# Side-chain swaps in a minibinder for an LprI-like protein

The target is a lysozyme inhibitor LprI-like N-terminal domain-containing protein, possibly just one domain of it. The binder is a helical miniprotein of 68 residues. All structures and binding effects here are computed rather than measured, and may be mistaken.

Target sequence: MINRMRPVENELNSYTYENTRYCAEFLGYREKLHQKWDEELTKIYRLLMSKYSDSQKKSLKSEEIAWIKKRQKAIDKISSEMNGCLGGVVIENTEIDTIKSRAIELARRYDGL

Starting binder: SVLKKLSKKFEGLDPLDDFDEMEEIVEEFMEENDDDDDLIDILKEVLKVLKDFKDLKEAEEKKKAKKQ

Computed backbone of the complex, before any changes:
Amino acid sequence: MINRMRPVENELNSYTYENTRYCAEFLGYREKLHQKWDEELTKIYRLLMSKYSDSQKKSLKSEEIAWIKKRQKAIDKISSEMNGCLGGVVIENTEIDTIKSRAIELARRYDGL
Amino acid sequence: SVLKKLSKKFEGLDPLDDFDEMEEIVEEFMEENDDDDDLIDILKEVLKVLKDFKDLKEAEEKKKAKKQ
């Protein structure tokens, strides 16, 4: 009995936050929120592009490319240095917060037109 | 790197049970690295996630208390 249970005990004792039941719920909720904010950012970007001159369009596109690269650099650092569920939730939270901040900034620019 | 050091200090800790200790560790790293704005932004996101885990545990404890 005891020897048969040792592998099960070792596996359970090695459980990390990655294996908690809450991890899937945290990631699932954040994936939905991430999609919502990505849609909002896309909408406001297109609204600006519909009002901007050719010069302003070129500048906004260049700015957006740089913003994407800066965000990806932060995500890459987290993914390479933090593992497991906590790392995954931190990545999603970072994606959501940066998209939200960008969408709000672009919406402010649109309101100032 | 600082995030690898942070991850190592988190070994064996669970944000559902050890939030206060983990929060304190993150805050110490923020104090030690207050001149690195990019790192501070990441550490703030870690604190937000830790608070989300704490809030989840508190909500579950309230549900258990109401049933009894």
């Amino acid at each position: 009995m005891i020897n048969r249970m040792r592998p099960v005990e070792n596996e359970l004792n090695s459980y990390t936050y990655e294996n908690t039941r809450y991890c899937a719920e945290f990631l699932g909720y954040r994936e939905k929120l991430h999609q919502k904010w990505d849609e909002e950012l896309t909408k406001i970007y297109r609204l600006l592009m519909s009002k901007y001159s050719d010069s302003q369009k070129k500048s906004l596109k260049s700015e957006e490319i740089a913003w994407i690269k800066k965000r990806q650099k932060a995500i890459d650092k987290i993914s390479s240095e933090m593992n497991g569920c906590l790392g995954g939730v931190v990545i999603e939270n970072t994606e959501i917060d940066t998209i939200k901040s960008r969408a709000i900034e672009l919406a402010r620019r649109y309101d100032g037109l | 790197s600082v995030l690898k050091k942070l991850s190592k200090k988190f070994e064996g800790l669970d944000p559902l049970d050890d939030f206060d200790e983990m929060e304190e560790i993150v805050e110490e790293f923020m104090e030690e690295n207050d001149d690195d704005d990019d790192l501070i932004d990441i550490l703030k996101e870690v604190l937000k996630v830790l608070k989300d885990f704490k809030d989840l545990k508190e909500a579950e404890e309230k549900k258990k208390a109401k049933k009894q």

The site is mostly helical, taking in target residues from Tyr17 to Arg30 and from Lys77 to Asp97. Each mutant is compared with the parent sequence, meaning the best design so far.

## 1. Position 1

Serine 1 to glycine is estimated to raise affinity above that of the parent sequence. At the binder's N-terminal tip, Ser1 hydrogen-bonds to target Glu81. Gly1 does so through its backbone, and the backbones of binder Leu3 and Lys4 join in. Glycine may let the acid settle against the start of helix 1, where free amide groups welcome negative charge. The swap is kept.

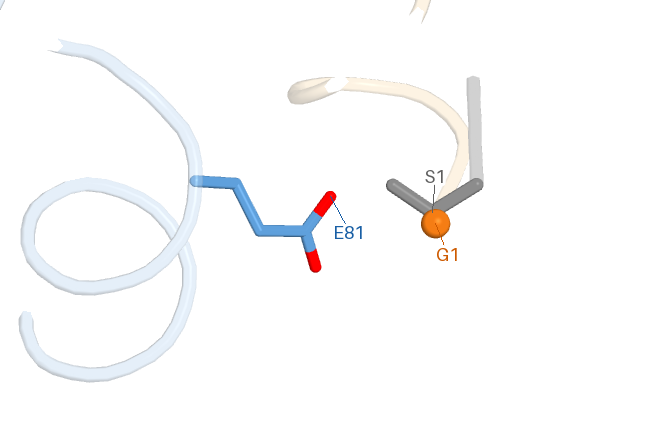
Serine 1 to glycine beside Glu81, with the old side chain gray, the new orange and target residues blue. Each close-up shows one of several predicted models, with close polar atoms joined by dashes; some don't hold up in repeat predictions, and the text doesn't count them.

## 2. Positions 4, 38, 39 and 45

Lysine 4 to arginine, aspartate 38 to methionine, leucine 39 to glutamine and glutamate 45 to asparagine together give far poorer predicted binding. Arg4 adds a hydrogen bond to target Ser80, and Gln39 one to target Lys77. However, Met38 trades a salt bridge with target Lys70 for packing, Asn45 loses target Asn93 and Asp97, and Gly1 releases target Glu81. These losses may outweigh the gains, and the mutant is dropped.

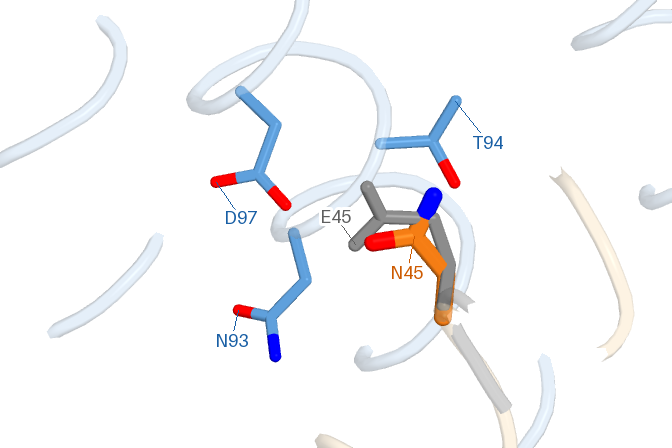
Glutamate 45 to asparagine, with target Asn93, Thr94 and Asp97.

## 3. Positions 7, 19, 37 and 60

This mutant combines serine 7 to methionine, phenylalanine 19 to histidine, aspartate 37 to lysine and glutamate 60 to isoleucine; modelled binding is enhanced. In helix 1, Ser7 only grazes the target, whereas the longer, nonpolar Met7 rests against target Met82 and Leu86. Ile60 gives up a salt bridge with target Arg21, and binder positions 19 and 37 make no lasting contact. Met7 is a plausible but unisolated cause. All four swaps carry forward.

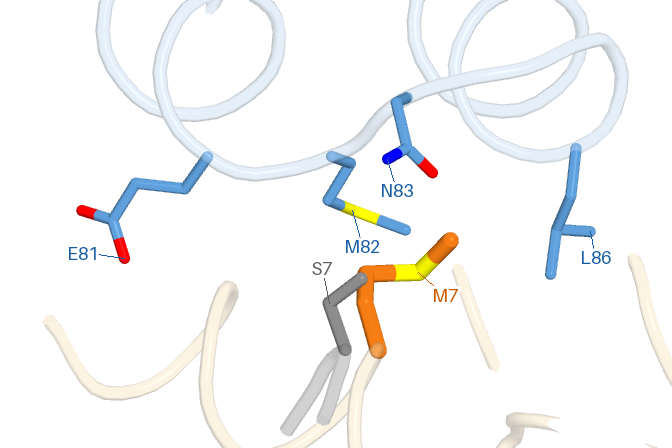
Serine 7 to methionine, with target Glu81, Met82, Asn83 and Leu86.

## 4. Position 49

Valine 49 to leucine is predicted to weaken binding. In helix 3, Val49 nestles among target Leu86, Val89, Val90 and Asn93, but leucine keeps only Leu86 and Val89. Binder Phe10 and Val46 also lose their respective contacts with target Leu86 and Met82, suggesting that the larger side chain props the surfaces apart. Valine stays.

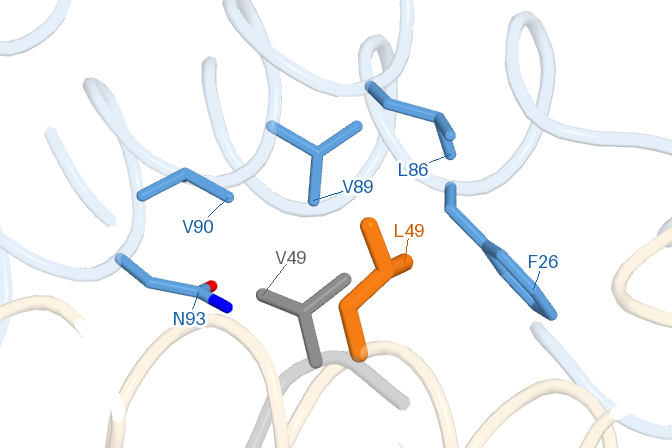
Valine 49 to leucine, with target Phe26, Leu86, Val89, Val90 and Asn93.

## 5. Positions 3 and 42

Leucine 3 to serine with isoleucine 42 to methionine leaves a much weaker predicted binder, which is discarded. In the parent sequence, Leu3 of helix 1 lies against target Lys77, Ile78, Glu81 and Met82, and Ile42 of helix 3 shares Lys77 and Ile78. The mutant cannot be placed reliably, perhaps because both swaps disturb the same patch.

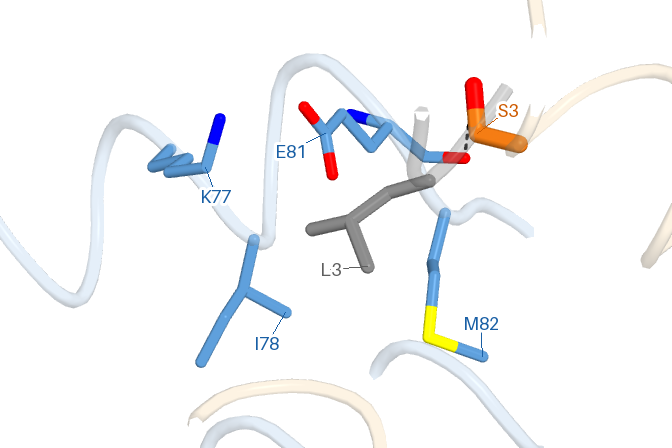
Leucine 3 to serine, with target Lys77, Ile78, Glu81 and Met82.

## 6. Positions 3, 14 and 48

Leucine 3 to isoleucine, aspartate 14 to glutamate and lysine 48 to arginine probably make a far worse binder, by prediction. No dependable complex emerges. The chemistry is conserved, but shape could matter to Leu3's packing or to the salt bridge from binder Lys48 to target Asp97. Loop residue Asp14 only brushes target Tyr22 beforehand. None is kept.

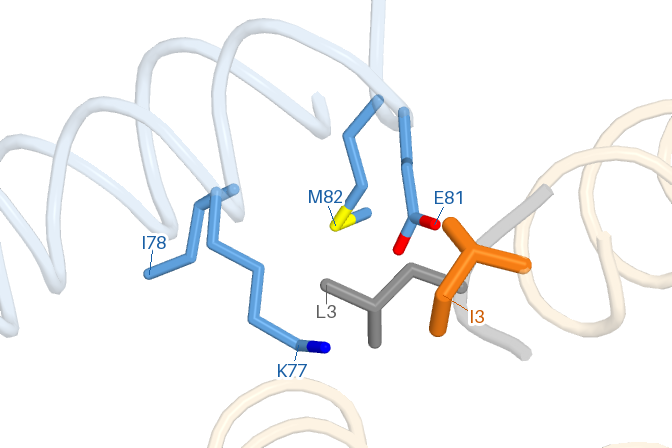
Leucine 3 to isoleucine, with target Lys77, Ile78, Glu81 and Met82.

## 7. Positions 7 and 56

With methionine 7 to isoleucine and leucine 56 to tyrosine, estimated affinity falls below that of the parent sequence. The shorter Ile7 keeps target Met82 but loses Leu86. In helix 3, Tyr56 retains leucine's contact with target Phe26, adds Tyr22 and hydrogen-bonds to Glu25. Extra contacts evidently do not guarantee a gain, and the pair is rejected.

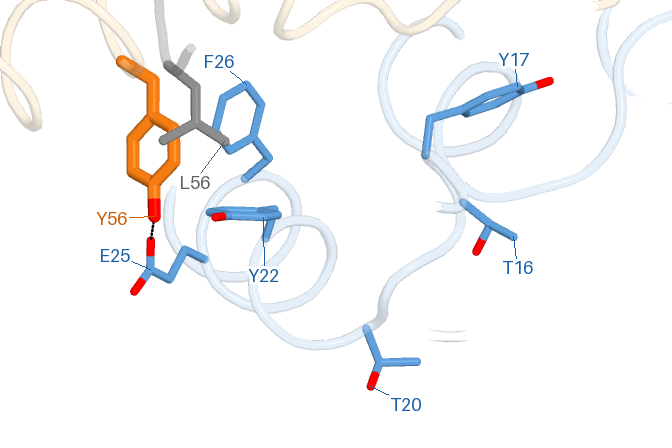
Leucine 56 to tyrosine, with target Tyr17, Tyr22, Glu25 and Phe26.

## 8. Positions 7, 16 and 45

The verdict on methionine 7 to glycine, leucine 16 to valine and glutamate 45 to arginine is much poorer predicted binding. Arginine might have relieved the repulsion between binder Glu45 and target Asp97, but no trustworthy pose is found. Glycine removes Met7's packing and may loosen helix 1, while loop residue Leu16 has no steady contact to lose. The parent sequence stands.

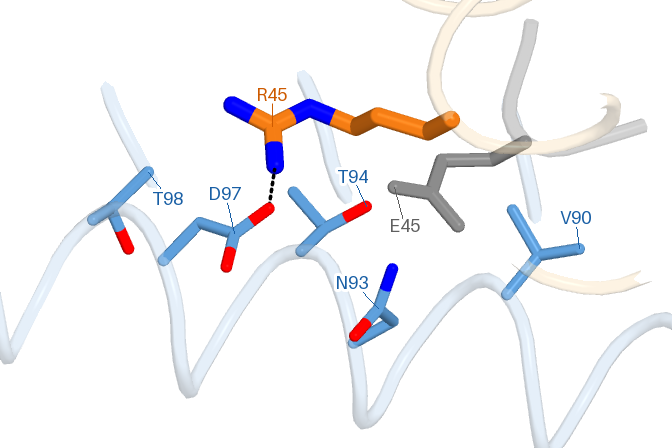
Glutamate 45 to arginine, with target Val90, Asn93, Thr94 and Asp97.

## 9. Positions 45, 55 and 64

This mutant carries glutamate 45 to glutamine, aspartate 55 to glutamate and lysine 64 to glutamate, all in helix 3; modelled binding is roughly preserved. Neutral Gln45 hydrogen-bonds to target Asp97 instead of repelling it. Meanwhile Glu55 loses target Tyr17, binder Leu3 loses target Ile78, and position 64 remains out of contact. The effects may cancel, and the swaps are not adopted.

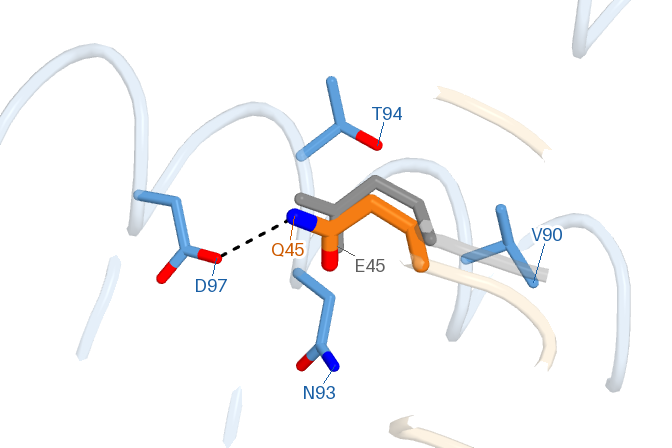
Glutamate 45 to glutamine, with target Val90, Asn93, Thr94 and Asp97.

## 10. Positions 52 and 56

Aspartate 52 to glutamine with leucine 56 to isoleucine is predicted to strengthen binding. Both helix 3 positions keep touching target Phe26. Gln52 exchanges a salt bridge with target Arg30 for a hydrogen bond to Asn93, while Ile56 and binder Ile60 now reach target Tyr17. Better coverage of this aromatic patch may explain the gain. Both swaps enter the parent sequence.

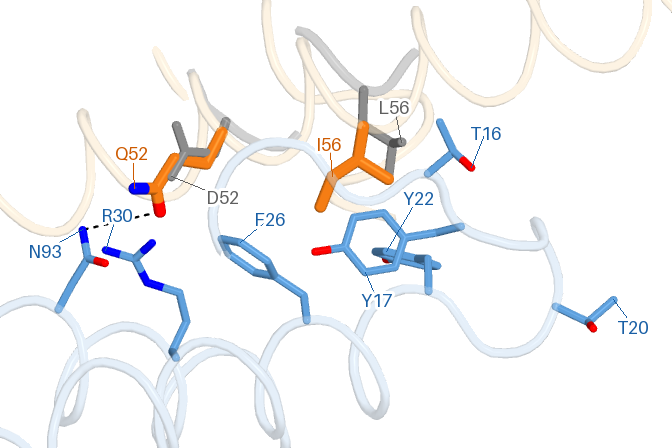
Aspartate 52 to glutamine and leucine 56 to isoleucine, with target Tyr17, Phe26, Arg30 and Asn93.

## 11. Positions 3 and 53

Leucine 3 to phenylalanine with phenylalanine 53 to tyrosine yields a far weaker binder in the model, with no convincing pose. A ring may crowd Leu3's niche, or a hydroxyl may fit badly where binder Phe53 meets target Tyr22, Cys23 and Phe26. Neither swap is retained.

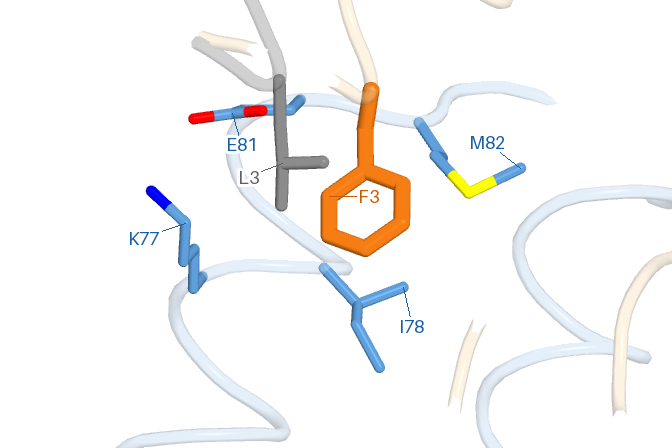
Leucine 3 to phenylalanine, with target Lys77, Ile78, Glu81 and Met82.

## 12. Positions 3, 45, 52 and 63

Leucine 3 to methionine, glutamate 45 to leucine, glutamine 52 to glycine and lysine 63 to leucine are expected to make binding much worse. The binder's placement becomes uncertain. Besides reshaping positions 3 and 45, the swaps remove the side chains that hydrogen-bond to target Asn93 (Gln52) and pair with target Glu18 (Lys63). Blame cannot be apportioned, and all are dropped.

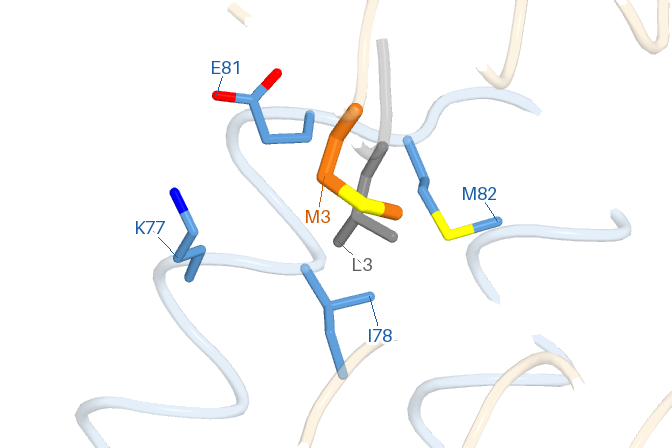
Leucine 3 to methionine, with target Lys77, Ile78, Glu81 and Met82.

## 13. Positions 45, 55 and 58

With glutamate 45 to methionine, aspartate 55 to alanine and glutamate 58 to lysine, estimated affinity exceeds that of the parent sequence. Met45 removes the like charge beside target Asp97 and lies against it, Val90 and Asn93. Ala55 gains target Tyr17, while Lys58 makes no steady contact. Helix 3 also picks up target Thr20 and Arg21, though contacts with Tyr22 disappear. Less repulsion and new packing probably help, and all three swaps are kept.

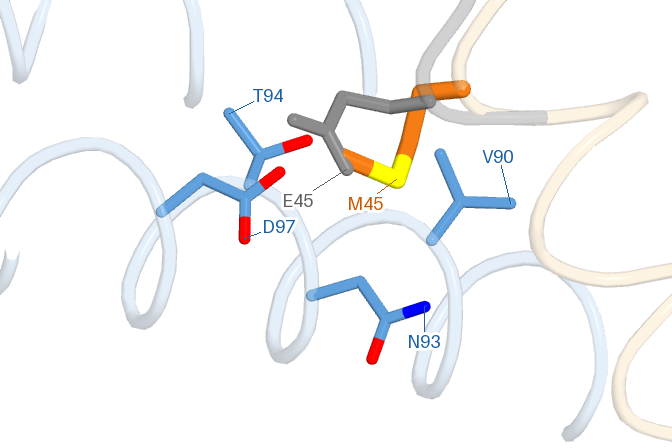
Glutamate 45 to methionine, with target Val90, Asn93, Thr94 and Asp97.

## 14. Positions 52 and 56

Reverting glutamine 52 to aspartate and isoleucine 56 to leucine gives poorer predicted binding. Both residues keep the same partners, so their contacts do not explain the drop. Elsewhere, binder Met45 loses target Val90 and binder Ala59 gains target Tyr17, hinting at a shift of helix 3. Gln52 and Ile56 stay.

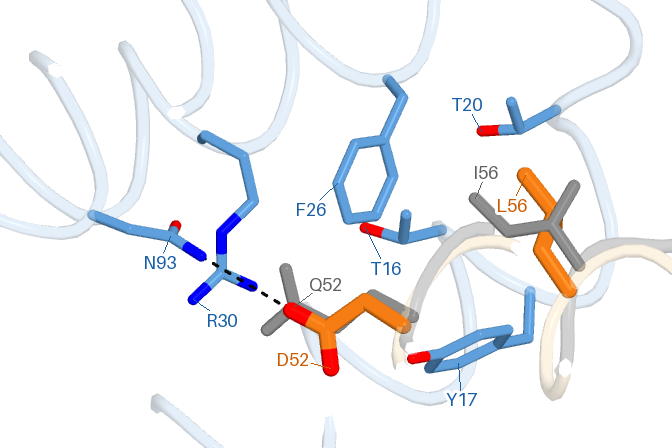
Glutamine 52 to aspartate and isoleucine 56 to leucine, with target Tyr17, Thr20, Phe26 and Asn93.

## 15. Positions 46, 48 and 49

This mutant has valine 46 to phenylalanine, lysine 48 to threonine and valine 49 to leucine; modelled binding is greatly diminished. No reliable pose remains. Both valines touch target Val90, so enlarging them probably crowds the interface, and threonine cannot replace the salt bridge to target Asp97. The mutant is set aside.

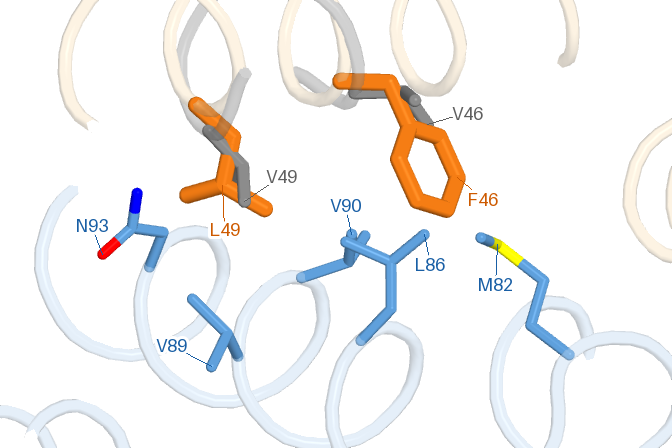
Valine 46 to phenylalanine and valine 49 to leucine, overlaid on the parent's pose with target Met82, Leu86, Val89 and Val90.

## 16. Positions 3, 49 and 63

Leucine 3 to tryptophan, valine 49 to tyrosine and lysine 63 to glutamine are predicted to weaken binding severely. The model finds no credible arrangement. Large rings replace compact side chains facing target Met82 and Val90, and binder position 63 loses its charge beside target Glu18. The parent sequence is unchanged.

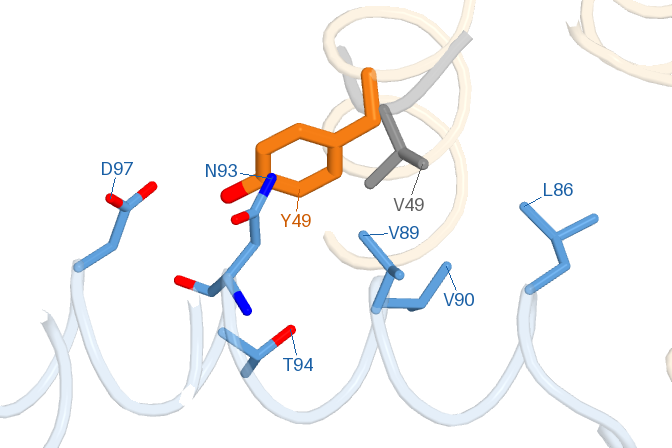
Valine 49 to tyrosine, overlaid on the parent's pose with target Leu86, Val89, Val90 and Asn93.

## What the target wants

The best design is mutant 13, which inherits the swaps of mutants 1, 3 and 10 and is predicted to bind far better than the start.

Final binder: GVLKKLMKKFEGLDPLDDHDEMEEIVEEFMEENDDDKDLIDILKMVLKVLKQFKAIKKAIEKKKAKKQ

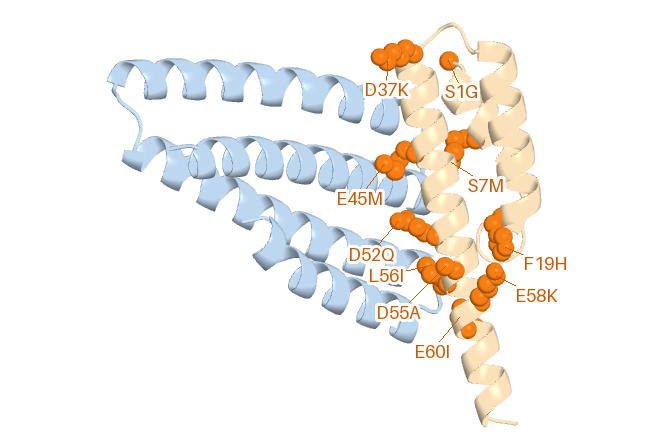
The final complex, with the target pale blue, the binder pale orange and side chains changed from the start as orange spheres.

The predictions favor a binder whose helix 1 begins with glycine, offering backbone hydrogen bonds to target Glu81. Binder Leu3, Met7, Phe10 and Ile42 supply nonpolar cover from target Lys77 to Leu86, with compact valines at 46 and 49 against target Val90. Further along helix 3, the favored set is uncharged Met45 and positive Lys48 beside target Asp97, Gln52 toward target Asn93, nonpolar Phe53, Ala55 and Ile56 over target Tyr17 and Phe26, and Lys63 at target Glu18.

The predictions argue against enlarging binder Val49 and, more tentatively, against an acid facing target Asp97 or any replacement of binder Leu3. Only the swaps at positions 1 and 49 are tested alone, so the other preferences remain inferences from groups.